# Mutations in a minibinder against a DUF3575 domain-containing protein

Target, a DUF3575 domain-containing protein: MSKKYFLLIASLLLFTGVQAQEEAVVTVAKSQFKINVLLPGFVYEHAFSDKNTLYSELTSGFGYRSSDFNNESTFYFMPFIQEQFRHYYNLEKRAAKGKKTAFNSGNFMAVTAIYNFQSISTNKNFGEYVPSLTIAPVWGLQRTYRRKFNLNLNFGAGVNFDRYNTDLSIVANFSLGWVIGK

Starting binder: PSEEEIKEYKEILEYLEEVKEELKQGKITKEKLEEIRDEQVEIIEEYGIVLLPGFFHIFLGGNLVASPSQILQMILLDIAENLIYVFKKKLEEA

Backbone model:
């Protein structure tokens, strides 16, 4: 038996209980639900494979605009549906560093499709945002903390389509909530 | 202010109110938005108007999709409101 194999075998024997657990494949959850706070919404994330998911979100953005010139303001309610095809790329790296990976706590790359519904404003004088579809590659991260508190963040750039125009667009998404169930 | 100037201010106000209503509908191509932008710039330059930052945008939570056309539309709507204020003040002081 060569010196290489002796050292490998000795290392394995010394750390079998600990090293085997630390080197295990780390996978995403098969399914999870989240309820968003700040803006009410629902998230469902379903696994296709060990590190790939479909992330589905139905929720709303919120906007505010004001004008000092007419002393008017508006709030916007900006509902949207989002579908992301995610690849989590650092789950095993995080586990090796002793960081949490449960509840899909990792960094990802994805392609997102966002459908924004027509906005609803409290003051019609400010106009409305029209319905649109955005297709974008994004980078992001998801973290889950104590009591299943969950943070989601992603950024990207892509193409926005509405009935009247096609534009290059920047995408940013942020959500806070709680994972529901196991 | 001369009678000619008062008539001119009223014509500009009529134009700005029409532009404001068009922008509120959000059914505008990028080409038309750029045309409106150029027209507003001409008015600002001709009358030496200084626009104070009096409009404010915040998007909170959810997603932010920064579409240049929809952003331009909302900016031009805010500028239209500012210009309407300026020309109404010019007529009040006449």
């Amino acid at each position: 038996m060569s010196k290489k194999y002796f050292l490998l075998i000795a290392s394995l024997l010394l750390f079998t209980g600990v090293q085997a657990q630390e080197e295990a494949v780390v996978t995403v959850a098969k399914s999870q639900f989240k309820i968003n706070v700040l803006l009410p919404g629902f998230v469902y994330e379903h696994a296709f494979s060990d590190k790939n998911t479909l992330y589905s979100e139905l929720t709303s953005g919120f906007g505010y605009r004001s004008s000092d010139f007419n002393n008017e303001s508006t709030f916007y309610f900006m509902p949207f549906i989002q579908e992301q095809f995610r690849h989590y790329y650092n789950l095993e790296k995080r586990a090796a560093k002793g960081k949490k990976t449960a509840f899909n706590s990792g960094n990802f790359m994805a392609v997102t499709a966002i459908y924004n519904f027509q906005s609803i404003s409290t003051n019609k004088n400010f106009g409305e945002y029209v319905p649109s579809l955005t297709i974008a590659p994004v980078w992001g991260l998801q973290r889950t903390y104590r009591r299943k508190f969950n943070l989601n963040l992603n950024f990207g750039a892509g193409v926005n389509f509405d009935r009247y125009n096609t534009d290059l667009s920047i995408v940013a998404n942020f959500s806070l909530g709680w994972v529901i169930g196991k | 202010p001369s009678e000619e100037e008062i008539k001119e201010y009223k014509e500009i106000l009529e134009y700005l109110e029409e532009v404001k209503e068009e922008l509120k509908q959000g059914k505008i191509t990028k080409e038309k938005l750029e045309e409106i932008r150029d027209e507003q710039v001409e008015i600002i330059e001709e009358y030496g108007i200084v626009l104070l930052p009096g409009f404010f945008h915040i998007f909170l939570g959810g997603n932010l999709v920064a579409s240049p056309s929809q952003i331009l539309q909302m900016i031009l709507l805010d500028i239209a409101e500012n210009l309407i204020y300026v020309f109404k003040k010019k007529l009040e002081e006449a």

All structures and binding outcomes described here were predicted by computation, not measured.

1. The first candidate carried L52P+F59M+D78L. In the starting binder, loop residue L52 grazed target F69, F59 in strand 1 lay against target M78 and Y129, and D78 in helix 3 formed a salt bridge with target R65. The predicted effect of these mutations was much weaker binding. No reliable bound pose emerged, so there were no new contacts to inspect. Removing the charge partner of target R65, losing an aromatic ring or constraining the loop with proline could each have contributed.

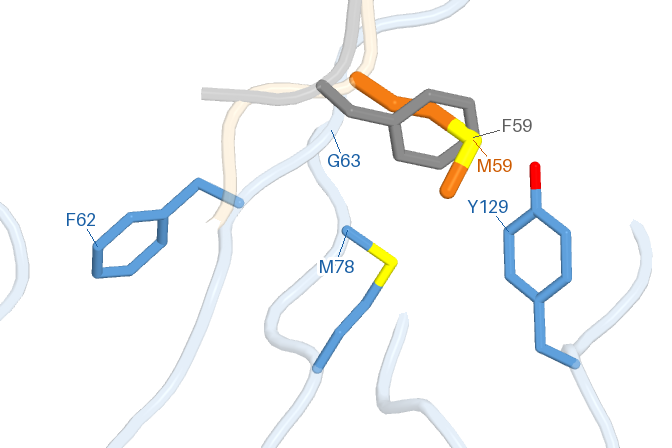
Binder mutation F59M, with the old side chain in gray, the new one in orange, and target F62, G63, M78 and Y129 in blue. These views use one predicted model apiece and draw its polar contacts as dashes; some don't hold up in repeat predictions, and the text doesn't count them.

2. F56H changed a strand 1 residue whose ring rested on target Y64 and whose backbone paired with target S66. Modeling suggested that the binder retained about the same affinity, and the starting design remained the parent sequence. Histidine kept the backbone pairing and hydrogen-bonded to target D68, while binder I58 took over the packing against Y64. The new contacts probably offset the lost one.

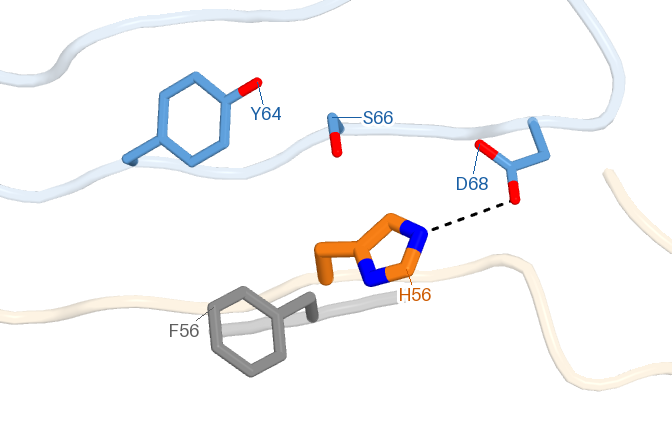
Binder mutation F56H with target Y64, S66 and D68.

3. G26V added a side chain at a loop position that made only glancing contact with target V130 and Y164. Predicted engagement of the target waned, and the mutation was dropped. Valine did settle against V130, but binder S67 and the backbone of binder S69 lost hydrogen bonds to target D167. A branched residue may have shifted the loop and disturbed the nearby polar contacts.

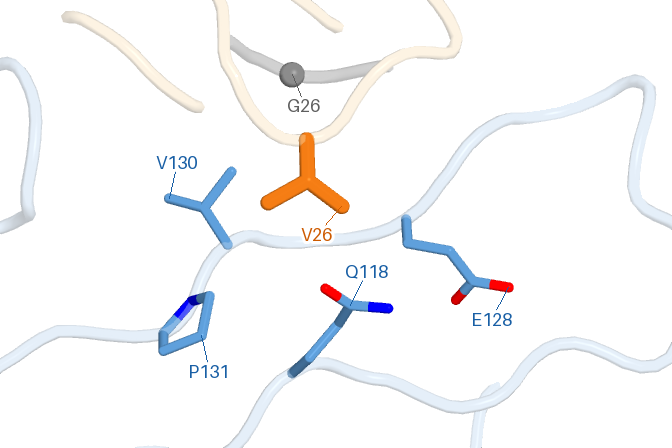
Binder mutation G26V with target Q118, E128, V130 and P131.

4. Q70K replaced a helix 3 glutamine that leaned on target Y129 and hydrogen-bonded to target D162. The predicted effect was stronger binding, and this candidate became the parent sequence. Lysine stayed against Y129, formed a salt bridge with D162 and hydrogen-bonded to target N160. Elsewhere, binder K24 gained a backbone hydrogen bond to target E128, while binder M74 and L77 lost some packing. Placing a positive charge opposite the aspartate plausibly outweighed those losses.

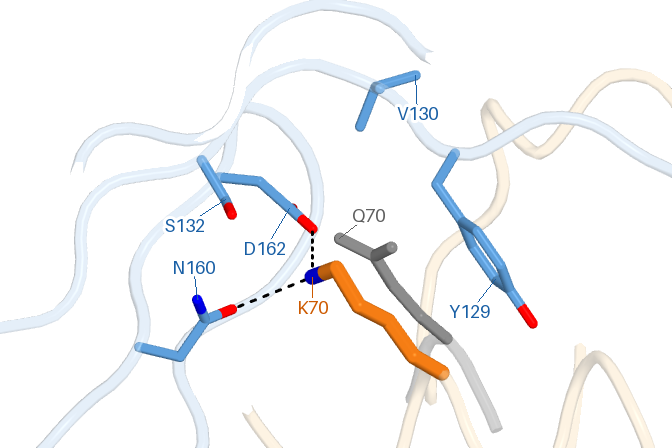
Binder mutation Q70K with target Y129, V130, S132, N160 and D162.

5. F55V altered a strand 1 residue that sat against target S67 and F69. Modeling suggested that the binder gained affinity, so F55V joined Q70K in the parent sequence. Valine preserved those contacts and also touched target R65, although binder K24 no longer rested on target G127. Valine is compact and favors strand geometry, so it may have fitted this spot more easily than a ring.

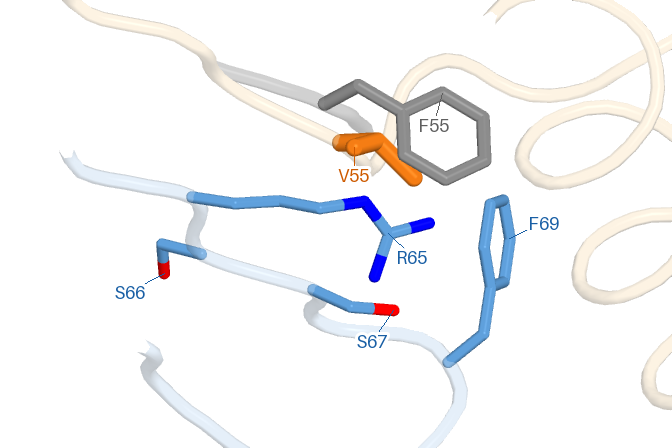
Binder mutation F55V with target R65, S66, S67 and F69.

6. K20F exchanged a helix 1 lysine that only brushed target N70. Predicted engagement persisted essentially unchanged, and the parent sequence stood. Phenylalanine found no lasting partner, and packing was lost between binder F59 and target Y76 and between binder K70 and target Y129. Position 20 probably lay too far toward the rim for its chemistry to matter much alone.

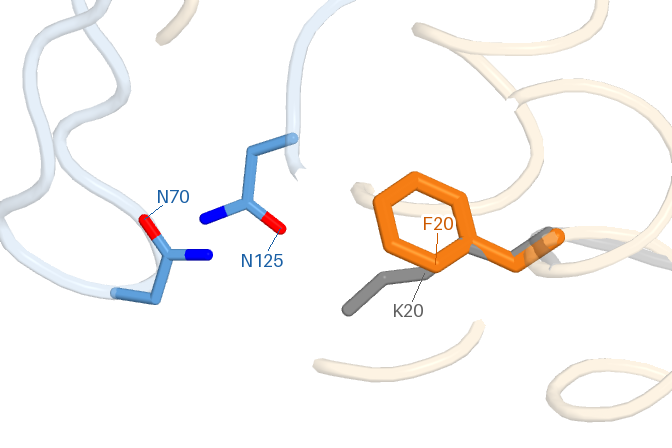
Binder mutation K20F with target N70 and N125.

7. K24Y+V55Y+H57Y introduced tyrosines into helix 1 and strand 1. Binder K24 had touched and hydrogen-bonded to target N125 and paired its backbone with target E128. Binder V55 had contacted target R65, S67 and F69, and binder H57 had lain against R65. The predicted effect was weaker binding, and the set was not kept. Yet Y24 spread across target K124, N125, G127 and E128, Y55 kept valine's partners, and Y57 added a hydrogen bond to R65. Binder E81 lost its hydrogen bond to target S67, which might reflect crowding around position 55, but no single mutation could be blamed.

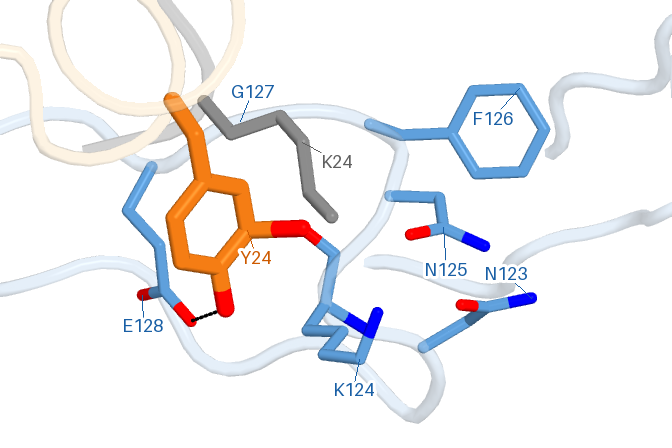
Binder mutation K24Y with the target stretch from N123 to E128.

8. The next candidate was L23K+L60K+A66V. L23 in helix 1 had skimmed target G127 and E128, while L60 in strand 1 and A66 in strand 2 had paired their backbones with target F62 and I170, respectively. Modeling suggested a large loss of affinity, and the parent sequence was retained. The pairings at 60 and 66 survived, and K60 lay along target F62, but K23 had no stable partner. Binder K24 lost its backbone bond to target E128, and binder I58 came away from target Y64. Replacing leucines with charged residues, or enlarging the alanine, may have upset the binder's own packing, though the contacts did not explain so large a drop.

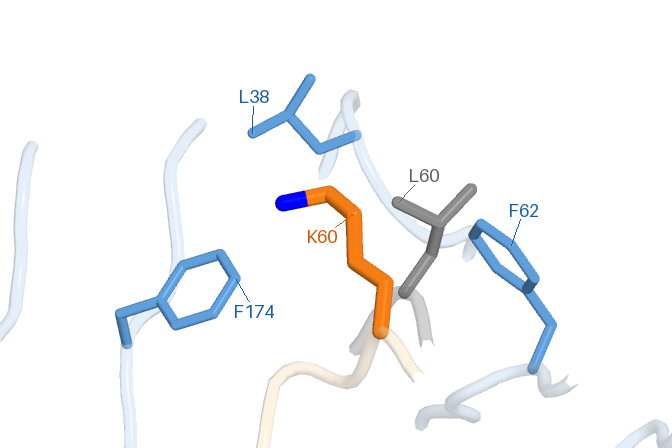
Binder mutation L60K with target L38, F62 and F174.

9. K20F+F56H+E81D combined mutations in helix 1, strand 1 and helix 3. Binder K20 had grazed target N70, and binder F56 had rested on target Y64 while pairing with S66. Binder E81 had formed a salt bridge with target R65, hydrogen-bonded to target S67 and N70, and touched target F69. Predicted engagement intensified, and all three mutations entered the parent sequence. F20 only brushed target R65 and N70, H56 again hydrogen-bonded to target D68, and D81 kept all of glutamate's partners. A shorter acid might hold that network with less loss of flexibility. However, although K20F and F56H had each been neutral, E81D was never tried alone, so the gain could be assigned only to the combination.

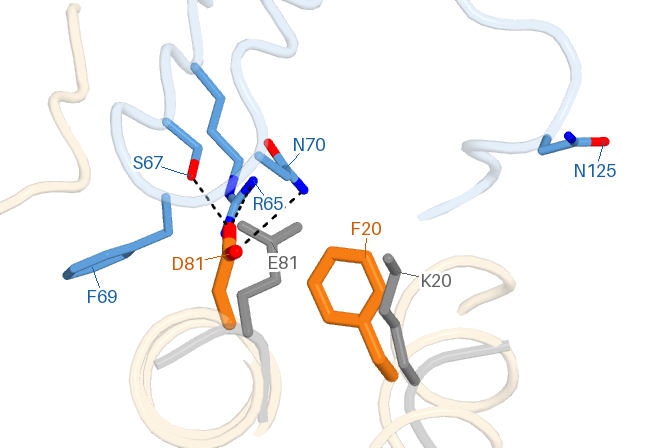
Binder mutations E81D and K20F with target R65, S67, F69, N70 and N125.

10. S69K changed a serine near the start of helix 3 that touched target N165 and hydrogen-bonded to target D167 through both side chain and backbone. Binding was predicted to get weaker, so serine stayed. Lysine formed a salt bridge with target D162 and kept the backbone bond, but the side-chain bond to D167 disappeared, as did that from binder S67. Because binder K70 already paired with D162, another positive charge probably could not repay the damage around D167.

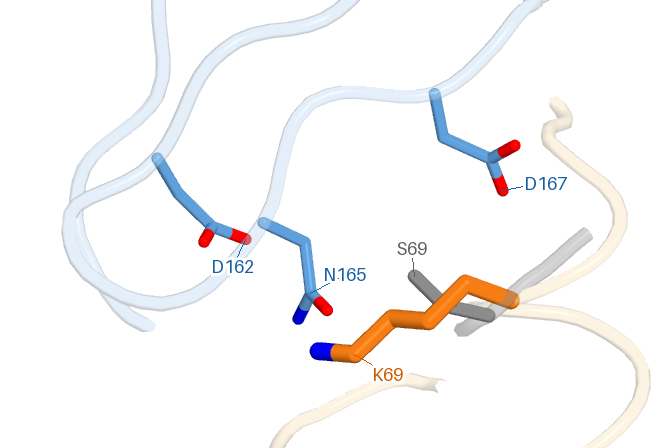
Binder mutation S69K with target D162, N165 and D167.

11. G54S modified the loop glycine just before strand 1, whose backbone hydrogen-bonded to that of target D68. Modeling suggested that the binder lost affinity, and the mutation was discarded. Serine kept this bond and added packing against target D68 and F69, so the contacts alone did not explain the result. The loop may have needed a backbone conformation that glycine adopts more readily.

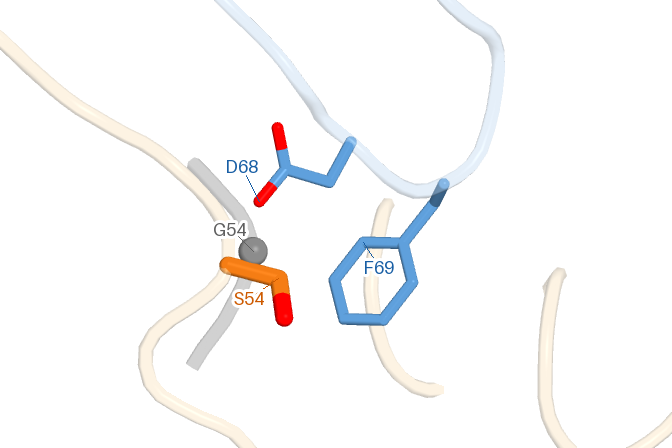
Binder mutation G54S with target D68 and F69.

12. T29H replaced a loop threonine in faint contact with target Y164 and N165. Engagement of the target was predicted to remain about the same, leaving the parent sequence in place. Histidine lay against Y164 and hydrogen-bonded to its backbone, and binder K70 regained a hydrogen bond to target N160. At what was probably an exposed edge, the new contacts may have been worth little more than the interactions with water they replaced.

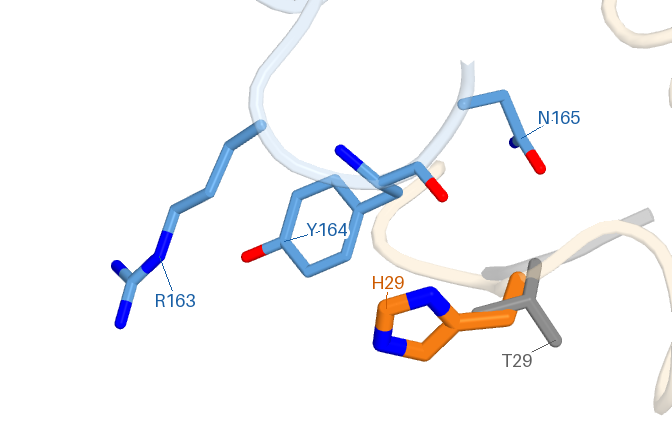
Binder mutation T29H with target R163, Y164 and N165.

13. G62S altered the loop between the binder's strands, where glycine paired its backbone with target F174. Binding was predicted to get neither stronger nor weaker, and the mutation was not carried forward. Serine preserved the pairing and added a backbone hydrogen bond to target N173, while binder K70 again reached target N160. The hydroxyl itself found no target partner, which may be why it was merely tolerated.

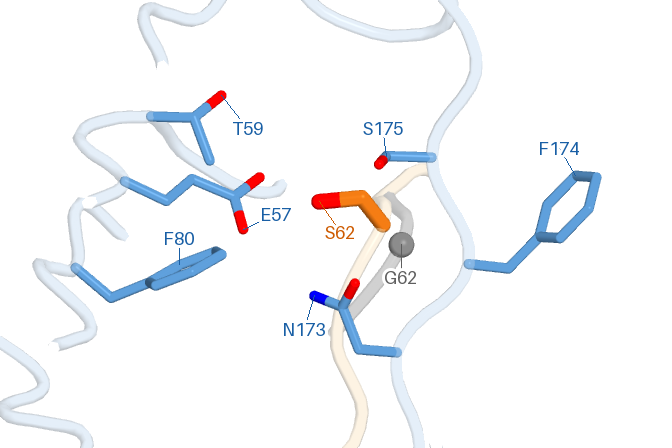
Binder mutation G62S with target E57, T59, F80, N173, F174 and S175.

14. G54A+V55H+L60F changed strand 1 and the loop leading into it. Binder G54 and L60 had paired their backbones with target D68 and F62, respectively, and binder V55 had nestled against target R65 and F69. Modeling suggested a loss of affinity, and the parent sequence stood. A54 added packing against target D68 and F69, H55 hydrogen-bonded to target S67 but left R65, and F60 met target L38 and F62. Meanwhile, binder D81 lost its salt bridge with R65 and its contact with F69. Extra bulk at 54 and 55 may have disturbed that network, consistent with candidates 5, 7 and 11, although the mutations were not separated.

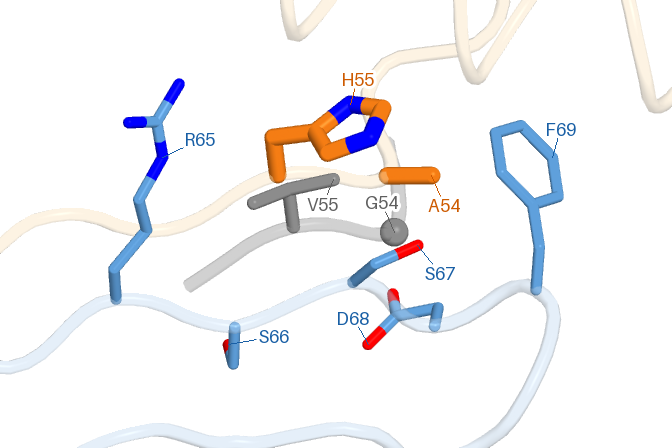
Binder mutations G54A and V55H with the target stretch from R65 to F69.

15. K24I+L60Y+Y85V involved helix 1, strand 1 and helix 3. Binder K24 had rested on target F126 and paired its backbone with G127, binder L60 had paired with target F62, and binder Y85 had lain against target F69. Predicted engagement waned sharply, and the set was rejected. I24 kept lysine's contacts, Y60 reached target L39, and V85 touched target D68 and F69. However, binder G54 lost its backbone bond to D68, and binder L52 and V55 lost packing against target F69 and R65, respectively. Shrinking residue 85 may have let the target loop around F69 shift, but the other mutations could also have been responsible.

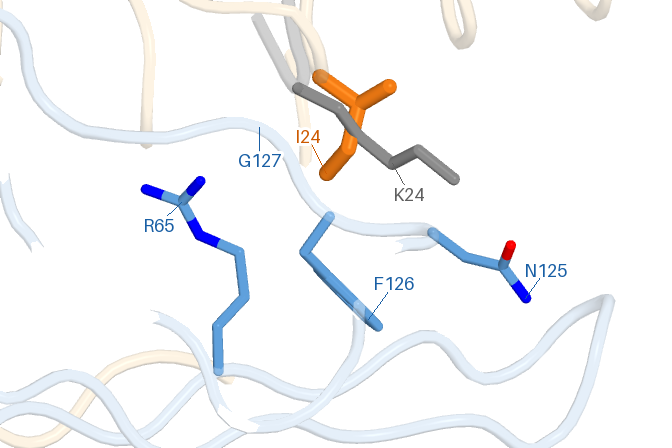
Binder mutation K24I with target R65, N125, F126 and G127.

The best design overall was candidate 9, which carried K20F+F55V+F56H+Q70K+E81D. Its interface was modeled with confidence, and its predicted binding was far better than that of the start.

Final binder: PSEEEIKEYKEILEYLEEVFEELKQGKITKEKLEEIRDEQVEIIEEYGIVLLPGVHHIFLGGNLVASPSKILQMILLDIADNLIYVFKKKLEEA

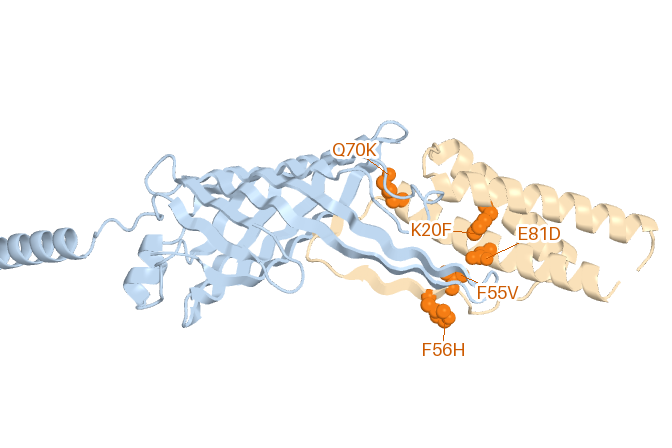
The whole final complex, with the target in pale blue, the binder in pale orange and the side chains that differ from the start as orange spheres.

Taken together, the predictions favored a binder whose strands paired with the target's backbone. Binder positions 54, 56, 58 and 60 ran along target D68, S66, Y64 and F62, and positions 62, 64 and 66 ran along target F174, A172 and I170. Within this framework they favored glycine at 54 and a compact valine at 55, and tolerated phenylalanine or histidine at 56 and glycine or serine at 62. Leucine was the safest choice at 60, although its replacements were tried only alongside other mutations.

Around the strands, the favored side chains complemented the target's charged patches. Target R65 was met by acids at binder 78 and 81, while nearby target F69 was surrounded by binder L52, V55, N82 and Y85. Target D162 and D167 were met by lysines at binder 70 and 30, respectively, with small serines at binder 67 and 69 hydrogen-bonding to D167.

The predictions disfavored valine at 26, even a small side chain at 54 and lysine at 69. Less certainly, they argued against rings at 55, charges in place of the leucines at 23 and 60, and removal of binder D78 or Y85. Added contacts often brought no predicted benefit, especially when they came at the expense of the hydrogen bonds and salt bridges around target R65, S67 and D167.